Nanobody mutations at a ketosteroid isomerase interface

Target, ketosteroid isomerase from the Bacteroidota/Chlorobiota group: MCIRDRYMTVALGCDFGKMRQMVHQQYSYTGGDGQRREGPEVSTQTAEMYTNAFPDLKFEIKRMHSIGDTVVTEFIAHGTHRGELMGIEPTNRMVSVPVCNITEFRDEKIYSEREYFDNLLLMQQLGVEVGHAHA

Starting nanobody (VHH): QVQLVESGGGLVQAGGSLRLSCAASGFTFDILKFHWYRQAPGKEREWVAAISVSSGKTHYADSVKGRFTISRDNAKNTVYLQMNSLKPEDTAVYYCNVLALERDYSYTDYWGQGTQVTVSA

Computed backbone of the complex, before any changes:
Amino acid sequence: MCIRDRYMTVALGCDFGKMRQMVHQQYSYTGGDGQRREGPEVSTQTAEMYTNAFPDLKFEIKRMHSIGDTVVTEFIAHGTHRGELMGIEPTNRMVSVPVCNITEFRDEKIYSEREYFDNLLLMQQLGVEVGHAHA
Amino acid sequence: QVQLVESGGGLVQAGGSLRLSCAASGFTFDILKFHWYRQAPGKEREWVAAISVSSGKTHYADSVKGRFTISRDNAKNTVYLQMNSLKPEDTAVYYCNVLALERDYSYTDYWGQGTQVTVSA
């Protein structure tokens, strides 16, 4: 079992203490806004945000490639919008968003994650108007 | 053989309480989350509550917050739904759903057959 697979499972189970044990002390995350955030607490904060917004969140893994200490995971994230997400109140709409995650390991811990997904697609699936600021 | 067995449904007066149970058996892999859903006659299936097996973190639909409590007993692979202050609009078939990690590392939902809850005015 790949460490990346176990980490995704622990995150879905909302076991944030276990997630902290799996990430490097110098962990960093870059997500949909392109901003790099540092600290092991970012891993649990990110997982908490998405699992609160989508209590039925699950992943459909399409491909996983390992090259040295790097794992690239292509998956579809599925969920129903039941909680606040970045200022957007629950819409109760289902989403299915393709995601590419690049995970780098150091000392058998997750050292960094970079996630790529189409934020416009997510907003469209949530029914949020594109091109207008809503607050 | 994977089985989900719901129990505890029945007829109750408005304002009353019921406790539902869902026992999961036959799983040879990790159960990640339990969910409760419900479906009233002529309506779409509605999500009610979720609990994460490892952490105990809970989530509730707005329509049941403060009235329903989801809990689990991991040793028995069992989840409970304590339903208080029941209203006629809570009348539905209640379904247990299990999110599990299979041996091939896929995430799969399993569903029970449901238990009827009827709340009379």

The target site comprised a helix carrying Thr9 and Leu12, the loop after it, and a stretch from Glu48 to Phe59. All three nanobody CDRs and framework Trp47 made contact. Numbering is sequential along each chain, not an antibody scheme, and all mutations were in the nanobody. The structures and outcomes below were predicted by computation, and none was checked by experiment.

Design 1. The mutation p.Thr108Val changed a CDR3 residue with no persistent target contact. The calculation favored it over the starting sequence, and it became the template, the best design so far and the basis for further mutations. Val108 formed no lasting contact either, so the contacts did not explain the gain.

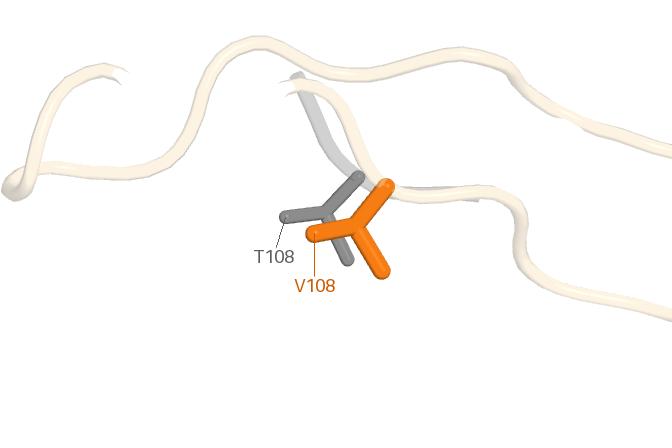
The p.Thr108Val site, with the old side chain gray and the new one orange; target residues, otherwise blue, are too distant to appear. These views use one predicted model apiece and draw its polar contacts as dashes; some don't hold up in repeat predictions, and the text doesn't count them.

Design 2. In CDR3, p.Asp109Gly replaced an aspartate that formed a salt bridge with target Lys58. It was strongly disfavored, and the template stayed unchanged. Gly109 had no stable partner on the target. Loss of the charge pair was the likely cause, perhaps compounded by glycine's flexibility.

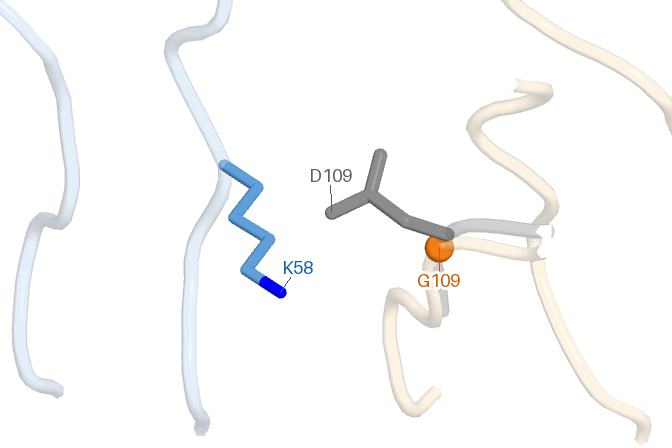
The p.Asp109Gly site with target Lys58.

Design 3. The CDR1 mutation p.Asp30Glu lengthened an acidic side chain that had no regular contact with the target. This design was favored and became the template. Glu30 grazed target Thr9, and nanobody Lys57 gained packing against target Phe16. The extra reach may have helped, although these small changes offered only a partial explanation.

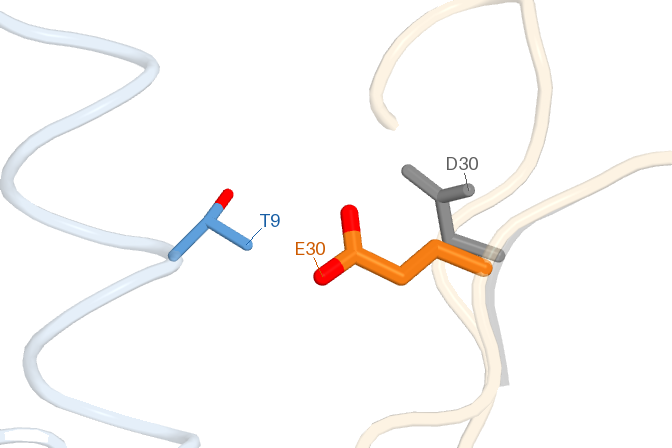
The p.Asp30Glu site with target Thr9.

Design 4. With p.Tyr107Leu, leucine replaced a CDR3 tyrosine that lay against target Thr9, Leu12 and Phe59 and hydrogen-bonded to the side chain and backbone of Thr9. The calculation strongly disfavored it, so Tyr107 stayed. The nanobody could not be placed reliably on the target. Leucine is hydrophobic but lacks the ring and hydroxyl that probably anchored this loop.

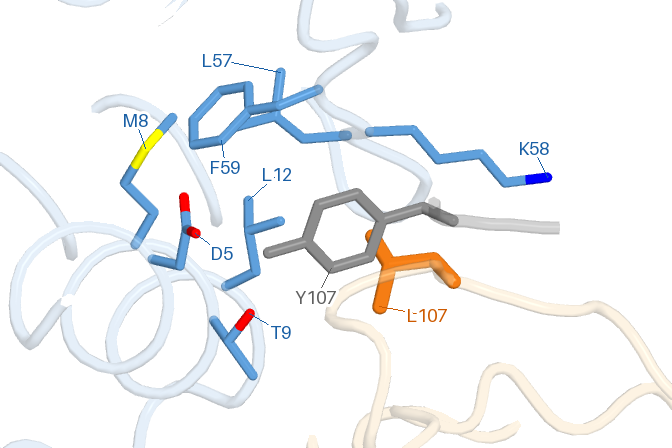
The p.Tyr107Leu site with target Thr9, Leu12 and Phe59.

Design 5. This design combined p.Ser54Phe, p.Ser55Arg and p.Tyr105Arg. In CDR2, Ser54 had hydrogen-bonded to target Asp15, and Ser55 to the backbone of target Gly13 and Cys14; CDR3 Tyr105 had rested on target Met1. The set was disfavored and dropped. Phe54 and Arg55 lay against Asp15 without those hydrogen bonds, while Arg105 formed a salt bridge with target Asp5. The lost bonds may have outweighed the new pairing, but no mutation was isolated.

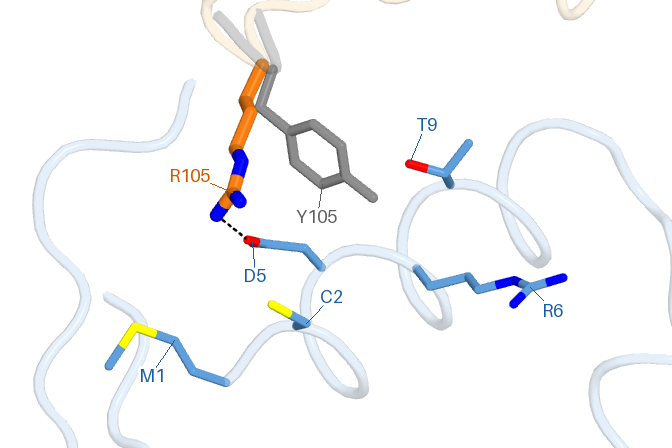
The p.Tyr105Arg site with target Met1, Asp5 and Arg6.

Design 6. In CDR1, p.Lys33Tyr replaced a lysine that hydrogen-bonded to the backbone of target Pro55. The result was heavily disfavored relative to the template. No dependable binding arrangement emerged. A rigid ring plausibly could not fit where the slender lysine had reached the backbone.

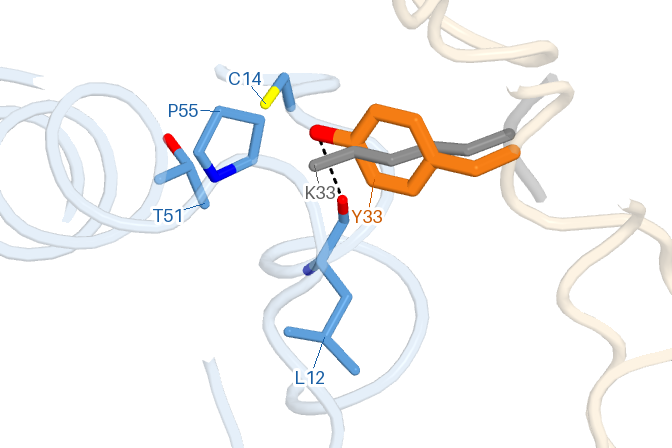
The p.Lys33Tyr site with target Leu12, Thr51 and Pro55.

Design 7. The mutation p.His35Arg altered a CDR1 histidine packed against target Asp56. The calculation strongly disfavored it, and His35 was kept. The modelled complex was too uncertain for contacts to be read. Although arginine complements aspartate in charge, it may have been too long for this space.

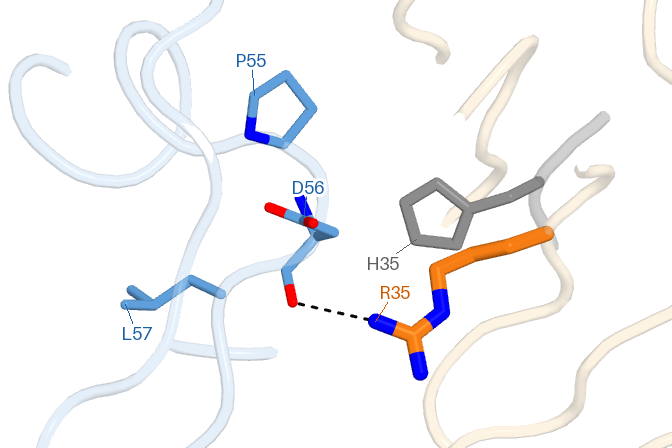
The p.His35Arg site with target Pro55, Asp56 and Leu57.

Design 8. Here p.Lys57Tyr, p.Leu101Arg and p.Tyr105Gly came together. CDR2 Lys57 had touched target Cys14 and Phe16 and formed a salt bridge with Glu48; in CDR3, Leu101 had touched target Thr9, and Tyr105 target Met1. Favored by the calculation, the combination became the template. Tyr57 packed against target Cys14, Phe16 and Glu48 and hydrogen-bonded to Glu48 and Asn52. Arg101 made a salt bridge with target Asp5 and a hydrogen bond to Thr9, while Gly105 only brushed target Ile61. Tyrosine seemed suited to a partly hydrophobic, partly polar patch, and arginine to the helix's acidic residue, but their shares of the gain could not be separated.

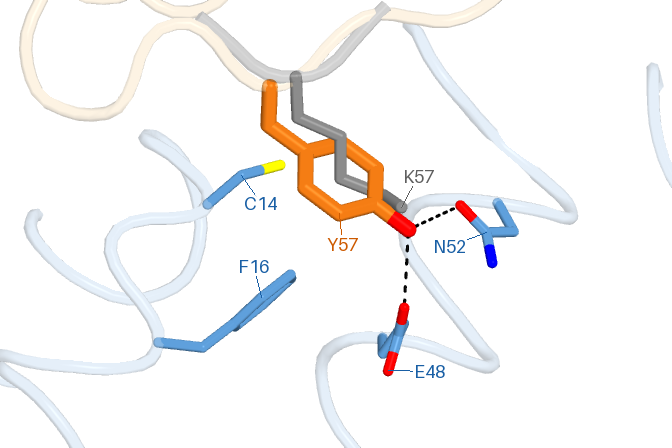
The p.Lys57Tyr site with target Cys14, Phe16, Glu48 and Asn52.

Design 9. On the updated template, p.Tyr107Leu again replaced the tyrosine contacting target Thr9, Leu12 and Phe59. It was strongly disfavored here too. Leu107 touched target Lys58 instead, and nanobody Ser54 and Leu99 lost their packing against target Asp15 and Lys58. New packing by nanobody His59 and Arg101 apparently could not replace the tyrosine's hold on the helix.

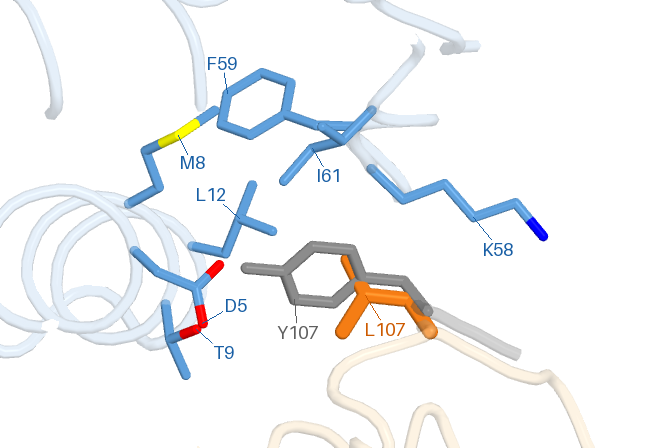
The p.Tyr107Leu site with target Thr9, Leu12, Lys58 and Phe59.

Design 10. The mutation p.Tyr107Arg put a charged side chain where tyrosine met target Thr9, Leu12 and Phe59. The calculation disfavored it by a wide margin, and gave no trustworthy placement. Arginine can donate hydrogen bonds, but its charge probably suited this largely hydrophobic patch poorly.

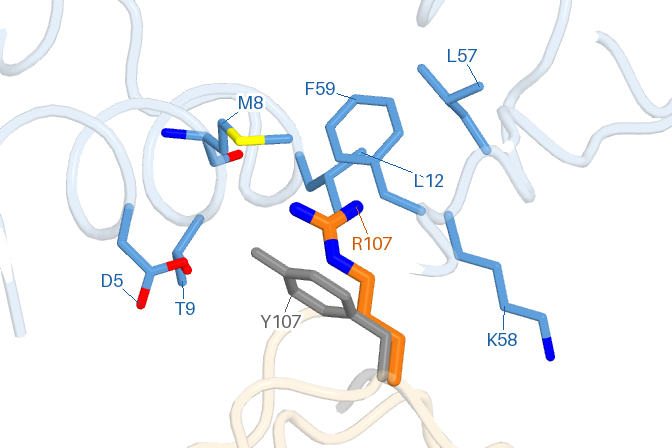
The p.Tyr107Arg variant overlaid on the template's pose, with target Thr9, Leu12 and Phe59.

Design 11. This design joined p.Leu32Pro, p.His35Val and p.Ser55Arg. The original residues had contacted target Thr9, Asp56 and the Gly13 to Asp15 segment, respectively. Strongly disfavored, the set was discarded. Its position on the target was unresolved. Proline may have distorted CDR1, and arginine may have broken the serine's backbone hydrogen bonds, but no single mutation could be blamed.

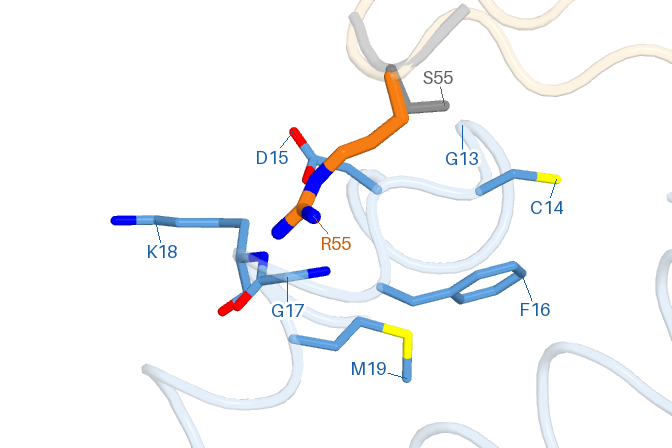
The p.Ser55Arg site overlaid on the template's pose, with target Gly13, Cys14 and Asp15.

Design 12. The mutations were p.Tyr57Phe, p.Leu99Phe and p.Gly105Thr. Tyr57 had engaged target Cys14, Phe16, Glu48 and Asn52; CDR3 Leu99 had rested on target Lys58, and Gly105 had skimmed target Ile61. The calculation was indifferent, and the template was retained. Phe57 kept only the Phe16 contact, Phe99 added target Leu12, and Thr105 had no consistent partner. Nanobody His35 lost its packing on target Asp56, and His59 shifted its packing from target Pro55 to Thr51. Gains and losses may have cancelled.

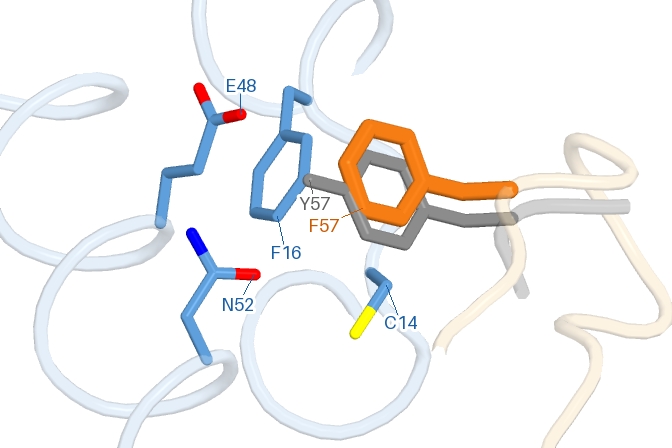
The p.Tyr57Phe site with target Cys14, Phe16, Glu48 and Asn52.

Design 13. With p.Tyr107Gln, an amide replaced the ring lying against target Thr9, Leu12 and Phe59. This was strongly disfavored. Gln107 hydrogen-bonded to the backbone of Leu12 and Phe59 but left Thr9, and the nanobody shifted. Contacts appeared elsewhere, while CDR1 Leu32, Lys33 and His35 lost theirs with target Thr9, Pro55 and Asp56. The tyrosine therefore seemed to help set the orientation of the whole nanobody.

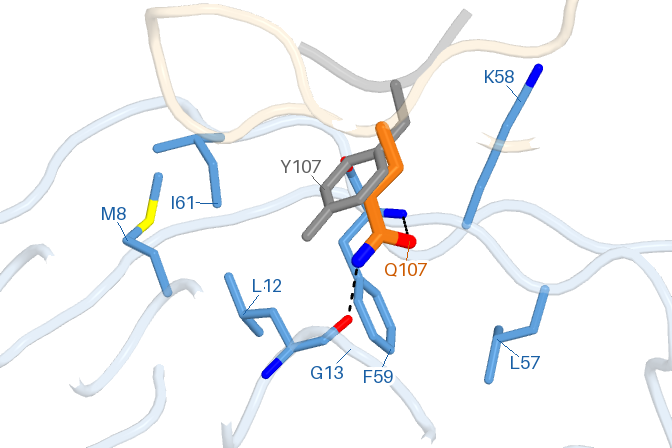
The p.Tyr107Gln site with target Leu12, Lys58 and Phe59.

Design 14. This design carried p.Ser52Ala, p.Ser54Lys and p.Arg101Lys. The CDR2 serines had hydrogen-bonded to the target's Gly13 backbone and Asp15, respectively, and Arg101 had engaged target Asp5 and Thr9. It was neither favored nor disfavored, so the template stood. Ala52 lightly touched target Gly13 and Cys14, Lys54 sat near the like-charged target Arg6, and nanobody Ser55 lost its packing on Asp15. Lys101 preserved the salt bridge and hydrogen bond and added packing against Thr9, possibly offsetting the CDR2 losses.

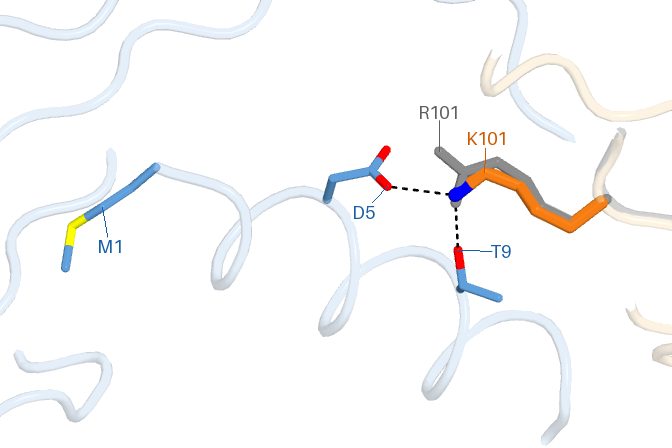
The p.Arg101Lys site with target Met1, Asp5 and Thr9.

Design 15. The mutation p.Leu99Val shortened the CDR3 side chain resting on target Lys58. The calculation disfavored it, and Leu99 remained. Val99 still reached Lys58, but nanobody Tyr107 now touched that lysine too and lost its packing and backbone hydrogen bond with target Thr9. The larger residue probably helped hold Tyr107 in place.

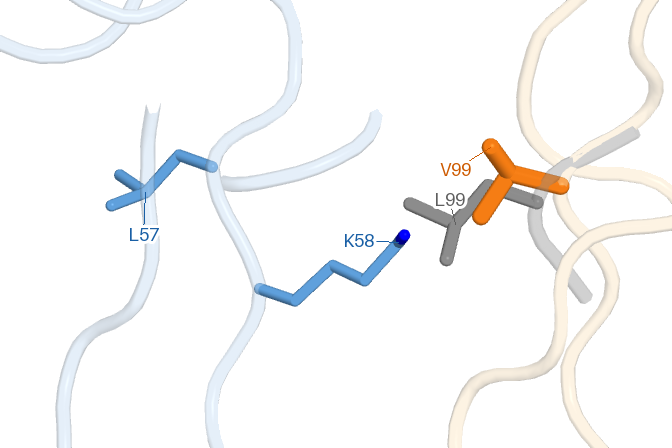
The p.Leu99Val site with target Leu57 and Lys58.

Design 16. On the current template, p.His35Arg again replaced the histidine beside target Asp56. It was disfavored, though less severely than in design 7. Arg35 packed against Asp56 and hydrogen-bonded to the backbone of target Pro55. Nanobody His59 lost its packing on Pro55 and traded its backbone hydrogen bond with target Thr51 for packing. The longer side chain may have disturbed nearby contacts without gaining a salt bridge.

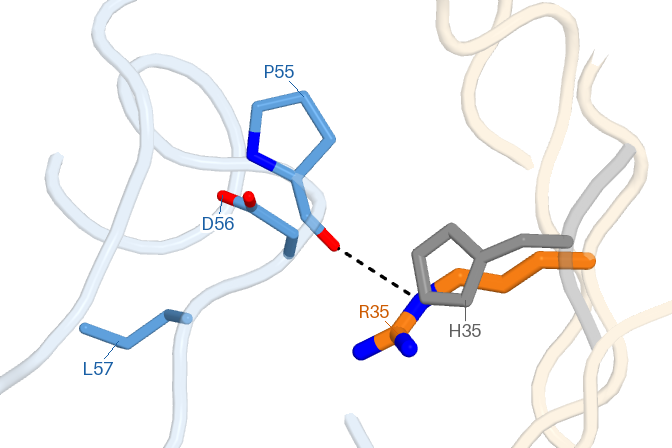
The p.His35Arg site with target Pro55, Asp56 and Leu57.

The best overall was design 8, carrying p.Asp30Glu, p.Lys57Tyr, p.Leu101Arg, p.Tyr105Gly and p.Thr108Val. The calculation strongly favored it over the start, and its confidently predicted interface included a salt bridge between nanobody Glu30 and target Arg6.

Final nanobody: QVQLVESGGGLVQAGGSLRLSCAASGFTFEILKFHWYRQAPGKEREWVAAISVSSGYTHYADSVKGRFTISRDNAKNTVYLQMNSLKPEDTAVYYCNVLARERDGSYVDYWGQGTQVTVSA

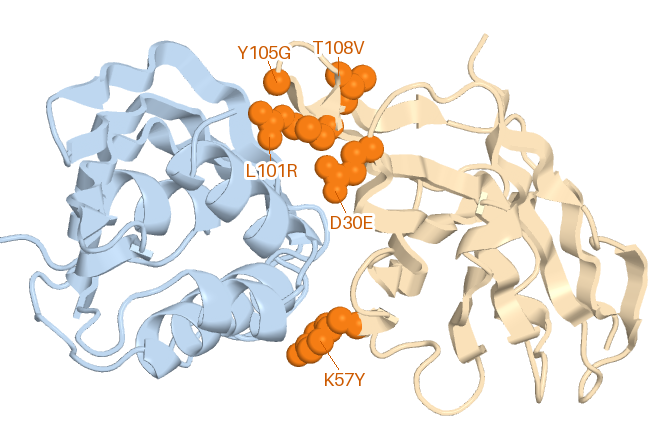
The final complex, with the target pale blue, the nanobody pale orange and the mutated side chains as orange spheres.

Against this target, the predictions favored keeping nanobody Tyr107 on target Thr9, Leu12 and Phe59, supported by a leucine-sized residue at position 99. They also favored an acidic residue at 109 facing target Lys58, with nanobody Lys33 and His35 beside target Pro55 and Asp56. Gains came from valine at 108, glutamate at 30, and the combination of tyrosine at 57, glycine at 105 and a positive charge at 101 facing target Asp5. Nanobody positions 52, 54 and 105 appeared more tolerant, though they were varied only in combinations. The predictions argued against replacing Tyr107, removing the charge at 109, shrinking Leu99, or placing tyrosine at 33 or arginine at 35. Less certainly, they preferred a small hydrogen-bonding serine to arginine at 55.